The binder covers a largely helical face of the target, a nucleotidyltransferase domain-containing protein from a Candidatus Woesearchaeota archaeon. On this surface, aliphatic side chains lie among lysines and acidic residues. The binder is a nanobody (VHH) of 115 residues, numbered sequentially along its chain rather than by an antibody convention. All structures and outcomes below reflect a model's predictions, and none is a laboratory measurement.

Target sequence: MEGAIANANTEKNRVLQKLPGFVRKVVEDIKKNEKVVAIILFGSWTKGRVTPLSDIDLAVIIKEPDPKTEAEIGSMCSRMIDISLFHKLPVYIQHSILKDGIVLYLKKEDEDFYKEVVLKVIRNYLEMEWIYRKRLKEVFG

Starting nanobody sequence: QVQLQESGGGLVQAGGSLRLSCAVSGIGALPNSLYWYRQAPGKQRELVAIIFRSEIIIYADSAKGRFTISRDNTKNTVYLQMDNLKPEDTAVYYCNAWQGKRDYWGQGTQVTVSS

The predicted pose of the binder on its target:
Amino acid sequence: MEGAIANANTEKNRVLQKLPGFVRKVVEDIKKNEKVVAIILFGSWTKGRVTPLSDIDLAVIIKEPDPKTEAEIGSMCSRMIDISLFHKLPVYIQHSILKDGIVLYLKKEDEDFYKEVVLKVIRNYLEMEWIYRKRLKEVFG
Amino acid sequence: QVQLQESGGGLVQAGGSLRLSCAVSGIGALPNSLYWYRQAPGKQRELVAIIFRSEIIIYADSAKGRFTISRDNTKNTVYLQMDNLKPEDTAVYYCNAWQGKRDYWGQGTQVTVSS
Repeated sequence: MEGAIANANTEKNRVLQKLPGFVRKVVEDIKKNEKVVAIILFGSWTKGRVTPLSDIDLAVIIKEPDPKTEAEIGSMCSRMIDISLFHKLPVYIQHSILKDGIVLYLKKEDEDFYKEVVLKVIRNYLEMEWIYRKRLKEVFG
Repeated sequence: QVQLQESGGGLVQAGGSLRLSCAVSGIGALPNSLYWYRQAPGKQRELVAIIFRSEIIIYADSAKGRFTISRDNTKNTVYLQMDNLKPEDTAVYYCNAWQGKRDYWGQGTQVTVSS
């Protein structure tokens, strides 16, 4: 527990210090909603080669989504910050975010929920991939 | 050019143990995430365990309590310790890494558990 949590916090802190201050403010505002489980940075900023014109892509995992919560979180986007509600994304995008993204925030009390989300996305992704591969072989040989 | 090489598979009796290794080469550090999958003949590939660079670890239900994933950054190697093996664990085990939106797979190592 301590080692994994400490390493995750170290990576998070290093990335957070490189982000513009207004992004850190948005992350702190999103965290205030009690249904927020995790905030994940993805896209160009995860690659370390960032220009001043690069958009900030944040995916937000929420527990028990409802229209009020979705509207509140979604309204926090801006010209420089794209906010995606994780549960509304297509499975292959969810999968990419989980594999490539940097977790900026994970609510400690909801770690098991987060892990179940990851497992569900991977199962769905593998099932879609399996069906797609079978269909290609049936159609094209 | 990331390359993955699995080793440690073999034939073992039910209740036994095996330790799989995934050696990572072609880069100076372990990738952002490393996965163990398995696939039995005629079945869908399934997740076994994940270890992230942040050291968050996730196990599939079939592995929980019996398998342990770990990493050795000095050897650029990820391990899957498999205890209390069952015939249902018989499969080809693959390590998989995701780095820079690219998917890297090893060749697989056969694990066969006899009753």

In the starting model, the nanobody uses both its loops and its framework. Its Y35 (CDR1) lies against target K99 and I122, while framework residues Y37, Q44 and L47 meet target L126, E127/W130 and I122, respectively. In CDR2, I57 makes a backbone hydrogen bond to target K115, and I58 rests on K115, V118 and L119. CDR3 residues N96, W98 and D103 gather around target K99 and D100. Each mutant is built on the running best and compared with it, beginning with this design. Every replacement is in the nanobody.

The mutant N96L/G100D underperforms the starting design in silico. In CDR3, N96 forms a hydrogen bond with target K99, whereas L96 only grazes that lysine. Leucine is close to asparagine in size but has no polar group to accept a bond from the lysine's ammonium group. Nanobody position 100 has no stable contact as either glycine or aspartate, and framework Q44 loses its contact with target E127. The missing hydrogen bond is a plausible cause, although the paired replacements cannot be separated. Neither is kept.

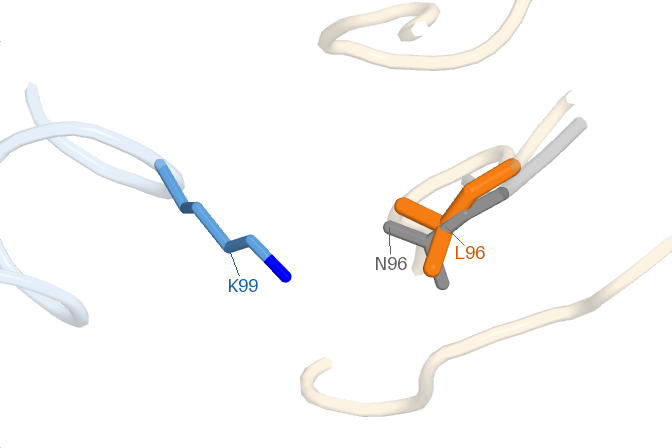
N96L is shown beside target K99, with the old side chain in gray, the new one in orange and target residues in blue. In every panel, a dashed line is a polar contact in that particular model; the text follows the consensus of the predictions, so the two can differ.

G28T/K101G outperforms the starting design in silico. Position 28, in CDR1, makes no lasting contact before or after the replacement. In CDR3, K101 lies against target K47, bringing positively charged side chains together, while G101 gives up that contact and just brushes target D100. Relief of charge repulsion may account for the gain, though threonine could also contribute by restricting the CDR1 backbone. Both replacements are carried forward in the new running best.

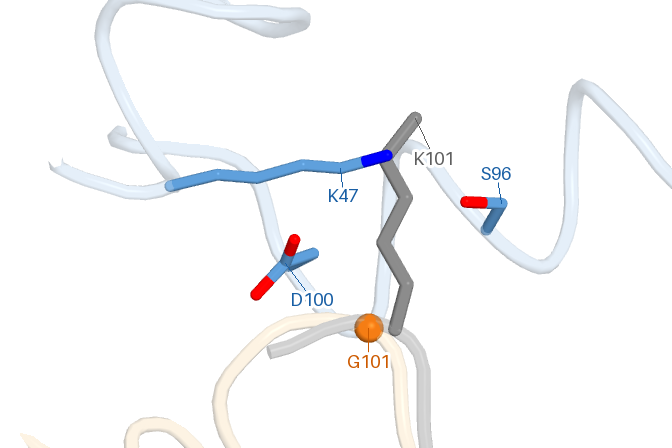
K101G is shown with target K47, S96 and D100.

With S54V/I58Y, the design underperforms in silico by a wide margin. The model cannot place this mutant on the target with confidence, so only the old contacts can be read. Both positions are in CDR2, where S54 makes slight contact with target A8 and I58 sits against V118, L119 and K115. Isoleucine suits such a patch of aliphatic carbon, to which the stem of a lysine can contribute. The longer, flat ring of tyrosine may fit it poorly, but an effect of V54 is not excluded. The running best is unchanged.

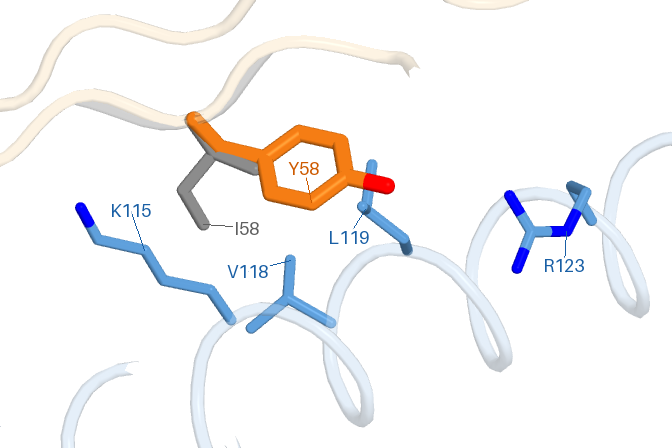
I58Y is overlaid on the earlier design's pose, with target K115, V118, L119 and R123.

The pair L30I/R53G outperforms the running best in silico. Neither leucine nor isoleucine at CDR1 position 30 holds a contact with the target. In CDR2, R53 lies against target E11 and forms a salt bridge with it, and G53 retains no steady interaction. The contacts therefore do not explain the improvement. An exposed salt bridge can be worth little once the costs of shedding water and ordering a long side chain are paid, and glycine might let the loop settle differently, but both ideas are conjecture. L30I and R53G join the running best.

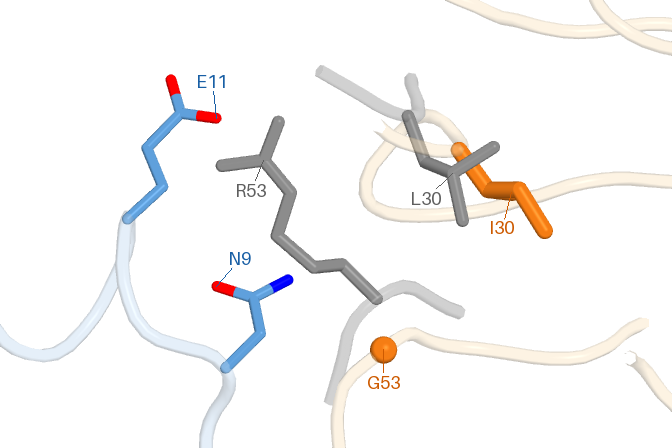
R53G and L30I are shown in a close-up that includes target N9 and E11.

E55N/I57D underperforms in silico. CDR2 position 55 has no persistent contact with either side chain. The hydrogen bond from position 57 to target K115 survives, as it can when a bond is made through the backbone, and framework Q44 even picks up contact with target E127. Nothing in these contacts accounts for the decline. One possibility is that aspartate supports the local strand conformation less well than the β-branched isoleucine. Both replacements are dropped.

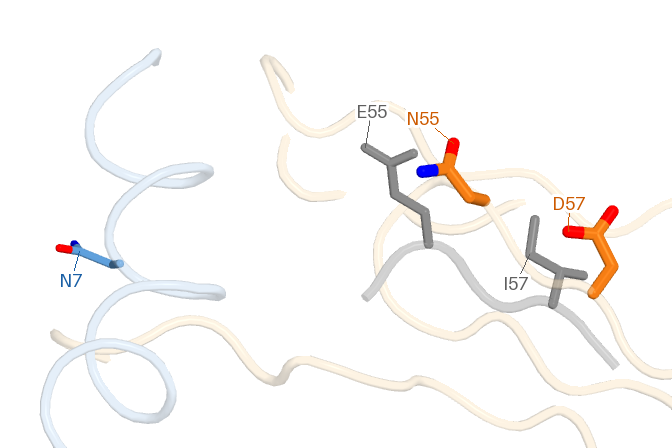
I57D and E55N are shown with target N7.

For G53Q/I58W, the result in silico is severe underperformance. No reliable binding pose emerges. In the running best, CDR2 residue G53 has no stable contact, whereas I58 occupies the patch formed by target K115, V118 and L119. Tryptophan is hydrophobic but much bulkier than isoleucine, and, together with the tyrosine mutant, this result suggests that the shape of the side chain matters here. Glutamine at 53 could also disturb the loop. The running best stands.

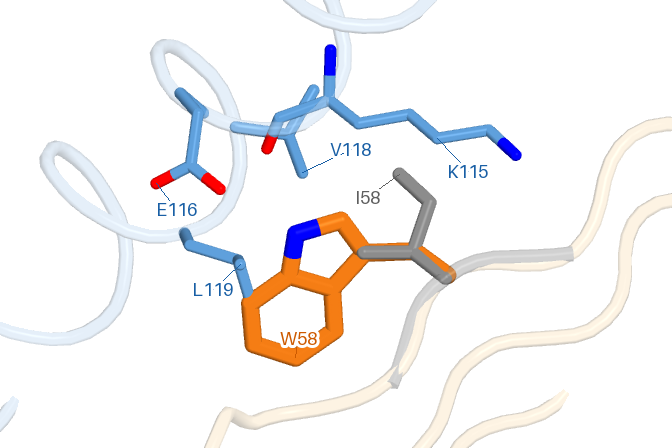
I58W is placed on the earlier design's pose, near target K115, E116, V118 and L119.

I58D/G101R underperforms the running best heavily in silico. The predicted placement is too uncertain to give new contacts. Aspartate at CDR2 position 58 would put a carboxylate where isoleucine covers target V118 and L119, and the neighboring K115 may not compensate for burying it. Arginine in place of G101, which only skims target D100, would return a positive charge to the part of CDR3 that earlier met target K47. Either change could be harmful, and neither is retained.

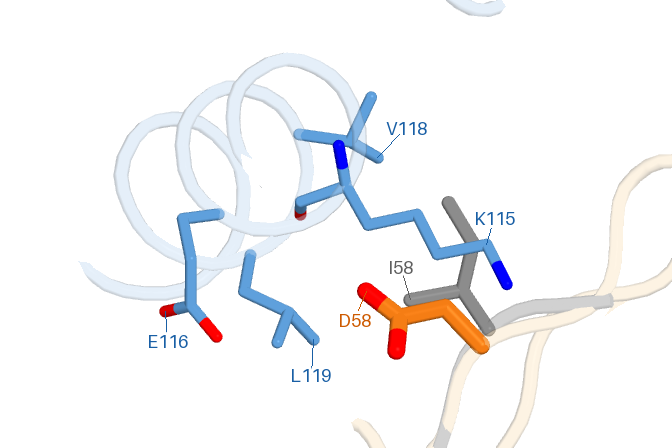
I58D is superimposed on the earlier design's pose, with target K115, E116, V118 and L119.

F52I/G101V performs about as well as the running best in silico. CDR2 position 52 has no consistent contact as phenylalanine or as isoleucine. In CDR3, the light touch of G101 on target D100 gives way to packing of V101 against target K47, and framework Q44 gains contact with target E127. Valine can lie beside a lysine without charge repulsion, which may be why it is tolerated. The added contacts bring no net advantage, however, and the running best stays as it is.

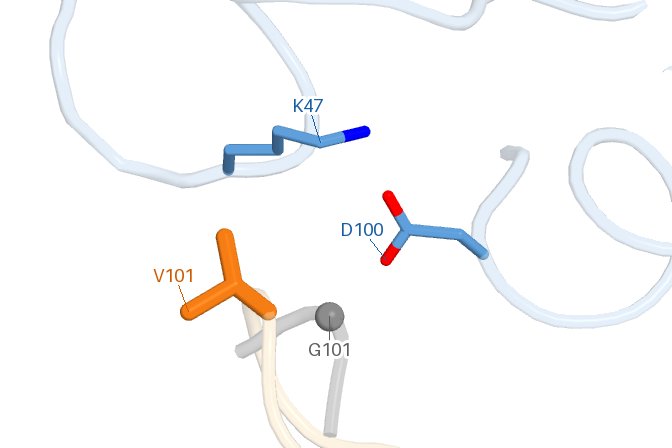
G101V is shown with target K47 and D100.

In silico, S54Y/E55L markedly underperforms. The model finds no convincing arrangement for the complex. Before the replacements, S54 only grazes target I5 and N7, and E55 makes no steady contact, so lost interactions do little to explain so large a fall. Putting large, mostly nonpolar side chains in place of polar ones might reshape this CDR2 turn or crowd it against the target's N-terminal segment. The mutant is set aside.

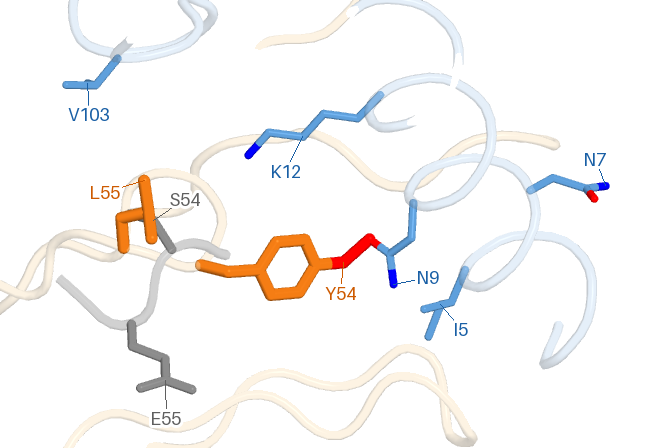
S54Y and E55L are shown with target I5, N7, N9, K12 and V103.

N32D/I56L outperforms the running best in silico. In CDR1, N32 rests against target K12, but D32 has no stable contact despite its complementary charge. In CDR2, I56 only brushes target L106, E111 and K115, whereas L56 packs against E111, Y114 and K115. Leucine has the same volume as isoleucine but branches farther from the backbone, which may help it reach the tyrosine ring and the carbon stems of the charged residues. This closer fit is the likelier source of the gain, although no mutant isolates it. The running best now carries both replacements.

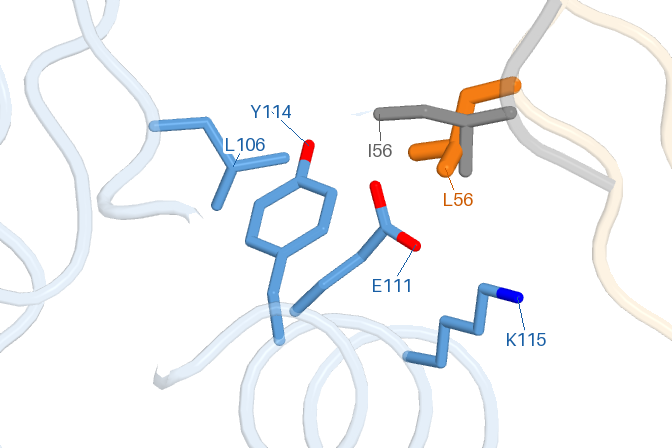
I56L is shown with target L106, E111, Y114 and K115.

The combination Y35G/L56F underperforms sharply in silico. Its position on the target cannot be assigned with confidence. Glycine at CDR1 position 35 removes the ring that lies against target K99 and I122, and would be expected to leave a gap. Phenylalanine at CDR2 position 56 introduces a larger, rigid group where leucine fits against target E111, Y114 and K115. Because both packing sites change at once, their contributions are unresolved. Y35 and L56 are kept.

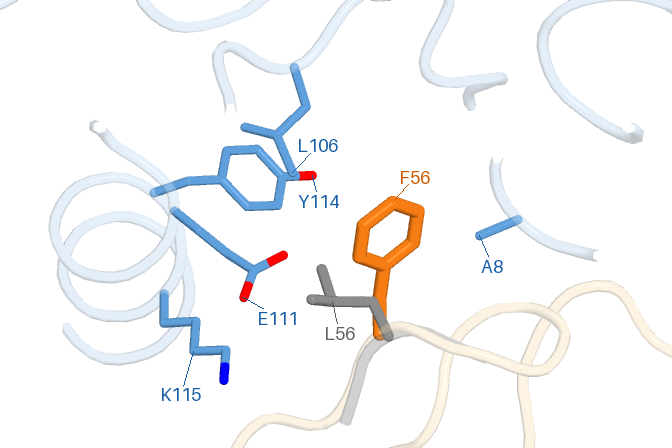
L56F is overlaid on the earlier design's pose, with target A8, L106, E111, Y114 and K115.

A large underperformance in silico follows from L56V/I58G. Here too the model offers no dependable pose. Valine shortens the side chain that reaches target E111, Y114 and K115, and glycine removes the one that covers K115, V118 and L119. CDR2 would thus lose much of its nonpolar surface against this helix. With the earlier mutants, the result is consistent with a need for medium-sized aliphatic residues at both positions. The running best is retained.

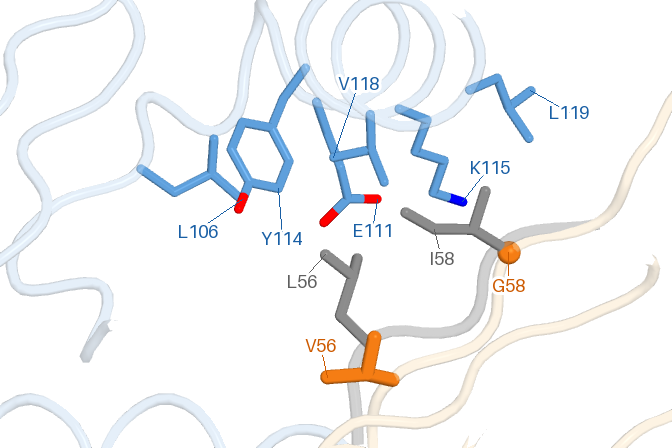
L56V and I58G are placed on the earlier design's pose, with target L106, E111, Y114, K115, V118 and L119.

Y35F/G101N strongly underperforms the running best in silico. The complex is not predicted with confidence. Phenylalanine preserves the CDR1 ring that meets target K99 and I122 and lacks only the hydroxyl, while asparagine replaces a CDR3 glycine that has minimal contact with target D100. The old contacts give no clear reason for such a large effect, as no hydrogen bond to the target is identified for Y35. The hydroxyl may have a role in local packing or solvation, or N101 may alter the loop. Neither replacement is adopted.

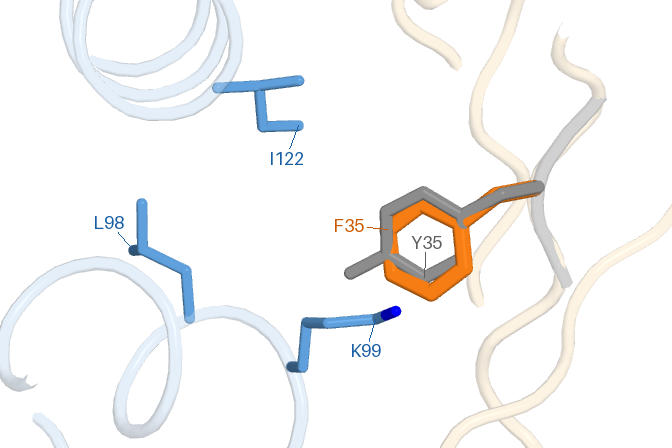
Y35F is superimposed on the earlier design's pose, with target L98, K99 and I122.

F52L/G100I is roughly level with the running best in silico. In CDR2, a faint contact between F52 and target L98 is exchanged for an equally faint one between L52 and target Y114. In CDR3, G100 has no steady partner, whereas I100 lies against target E11. A nonpolar side chain offers little to an exposed glutamate, which may explain why the new contact brings no overall gain. Position 52 again appears tolerant of an aliphatic residue. The running best does not change.

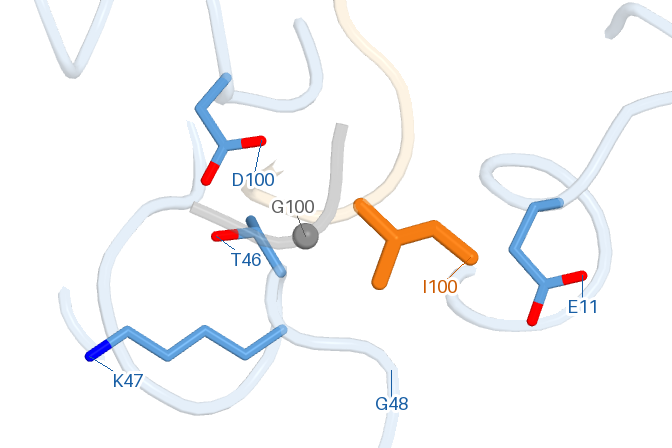
G100I is shown with target E11, T46, K47, G48 and D100.

Y35F/I57P underperforms in silico by a large margin. The model again fails to settle on a pose. Y35 normally lies against target K99 and I122, and the backbone of CDR2 residue I57 bonds to target K115. Proline lacks an amide hydrogen and constrains the backbone, so it could disrupt that bond or displace the adjacent L56 and I58. Y35F has now done badly with different partners, which casts suspicion on the loss of the hydroxyl without isolating it. Both replacements are discarded.

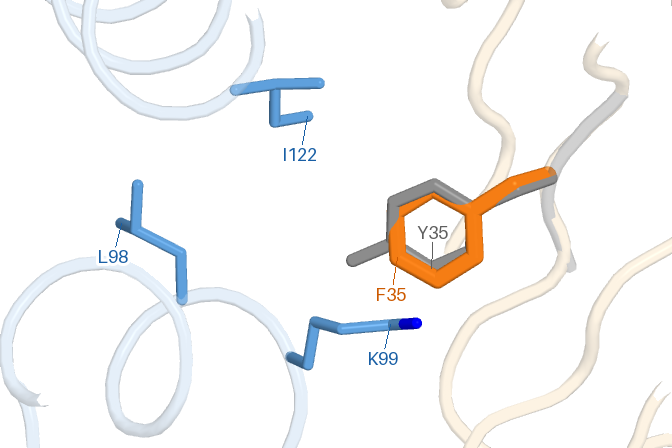
Y35F is shown on the earlier design's pose, beside target L98, K99 and I122.

The best design overall combines G28T, L30I, N32D, R53G, I56L and K101G. It far outperforms the starting nanobody in silico, and its interface is predicted with confidence.

Final nanobody sequence: QVQLQESGGGLVQAGGSLRLSCAVSGITAIPDSLYWYRQAPGKQRELVAIIFGSELIIYADSAKGRFTISRDNTKNTVYLQMDNLKPEDTAVYYCNAWQGGRDYWGQGTQVTVSS

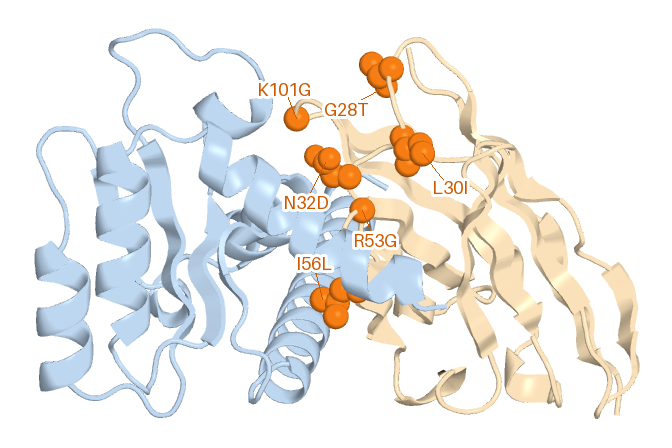
The whole final complex is shown with the target in pale blue, the nanobody in pale orange and the side chains that differ from the start as orange spheres.

For this target, the predictions favor medium-sized aliphatic side chains in CDR2, with L56 against target E111, Y114 and K115, and I58 against K115, V118 and L119. Between them, isoleucine is preferred at 57, whose backbone bonds to K115. They also favor tyrosine at nanobody position 35, over target K99 and I122, and polar partners for K99, supplied by the hydrogen bond from N96 and the salt bridge from D103. Nanobody W98 packs against K99 and D100 and hydrogen-bonds to the latter. Framework Y37, Q44 and L47 extend the modelled interface over target I122, L126, E127 and W130, and K64 forms a salt bridge with target E116. These framework residues, W98 and D103 are never varied, so their importance is inferred from structure alone. Also untested are the like-charge approaches of nanobody R45 to target R133 and nanobody D61 to target E116.

The predictions disfavor mutants with aromatic, acidic or glycine residues at 58, phenylalanine or valine at 56, aspartate or proline at 57, phenylalanine or glycine at 35, leucine at 96, or more hydrophobic residues at 54 and 55. Since replacements always come in pairs, each of these cautions is provisional. At 101, near target K47, glycine or valine appears preferable to a positive charge. Contacts with target E11 and K12 appear dispensable, and the computed results favor a close fit on the helical face over added contacts at its edge.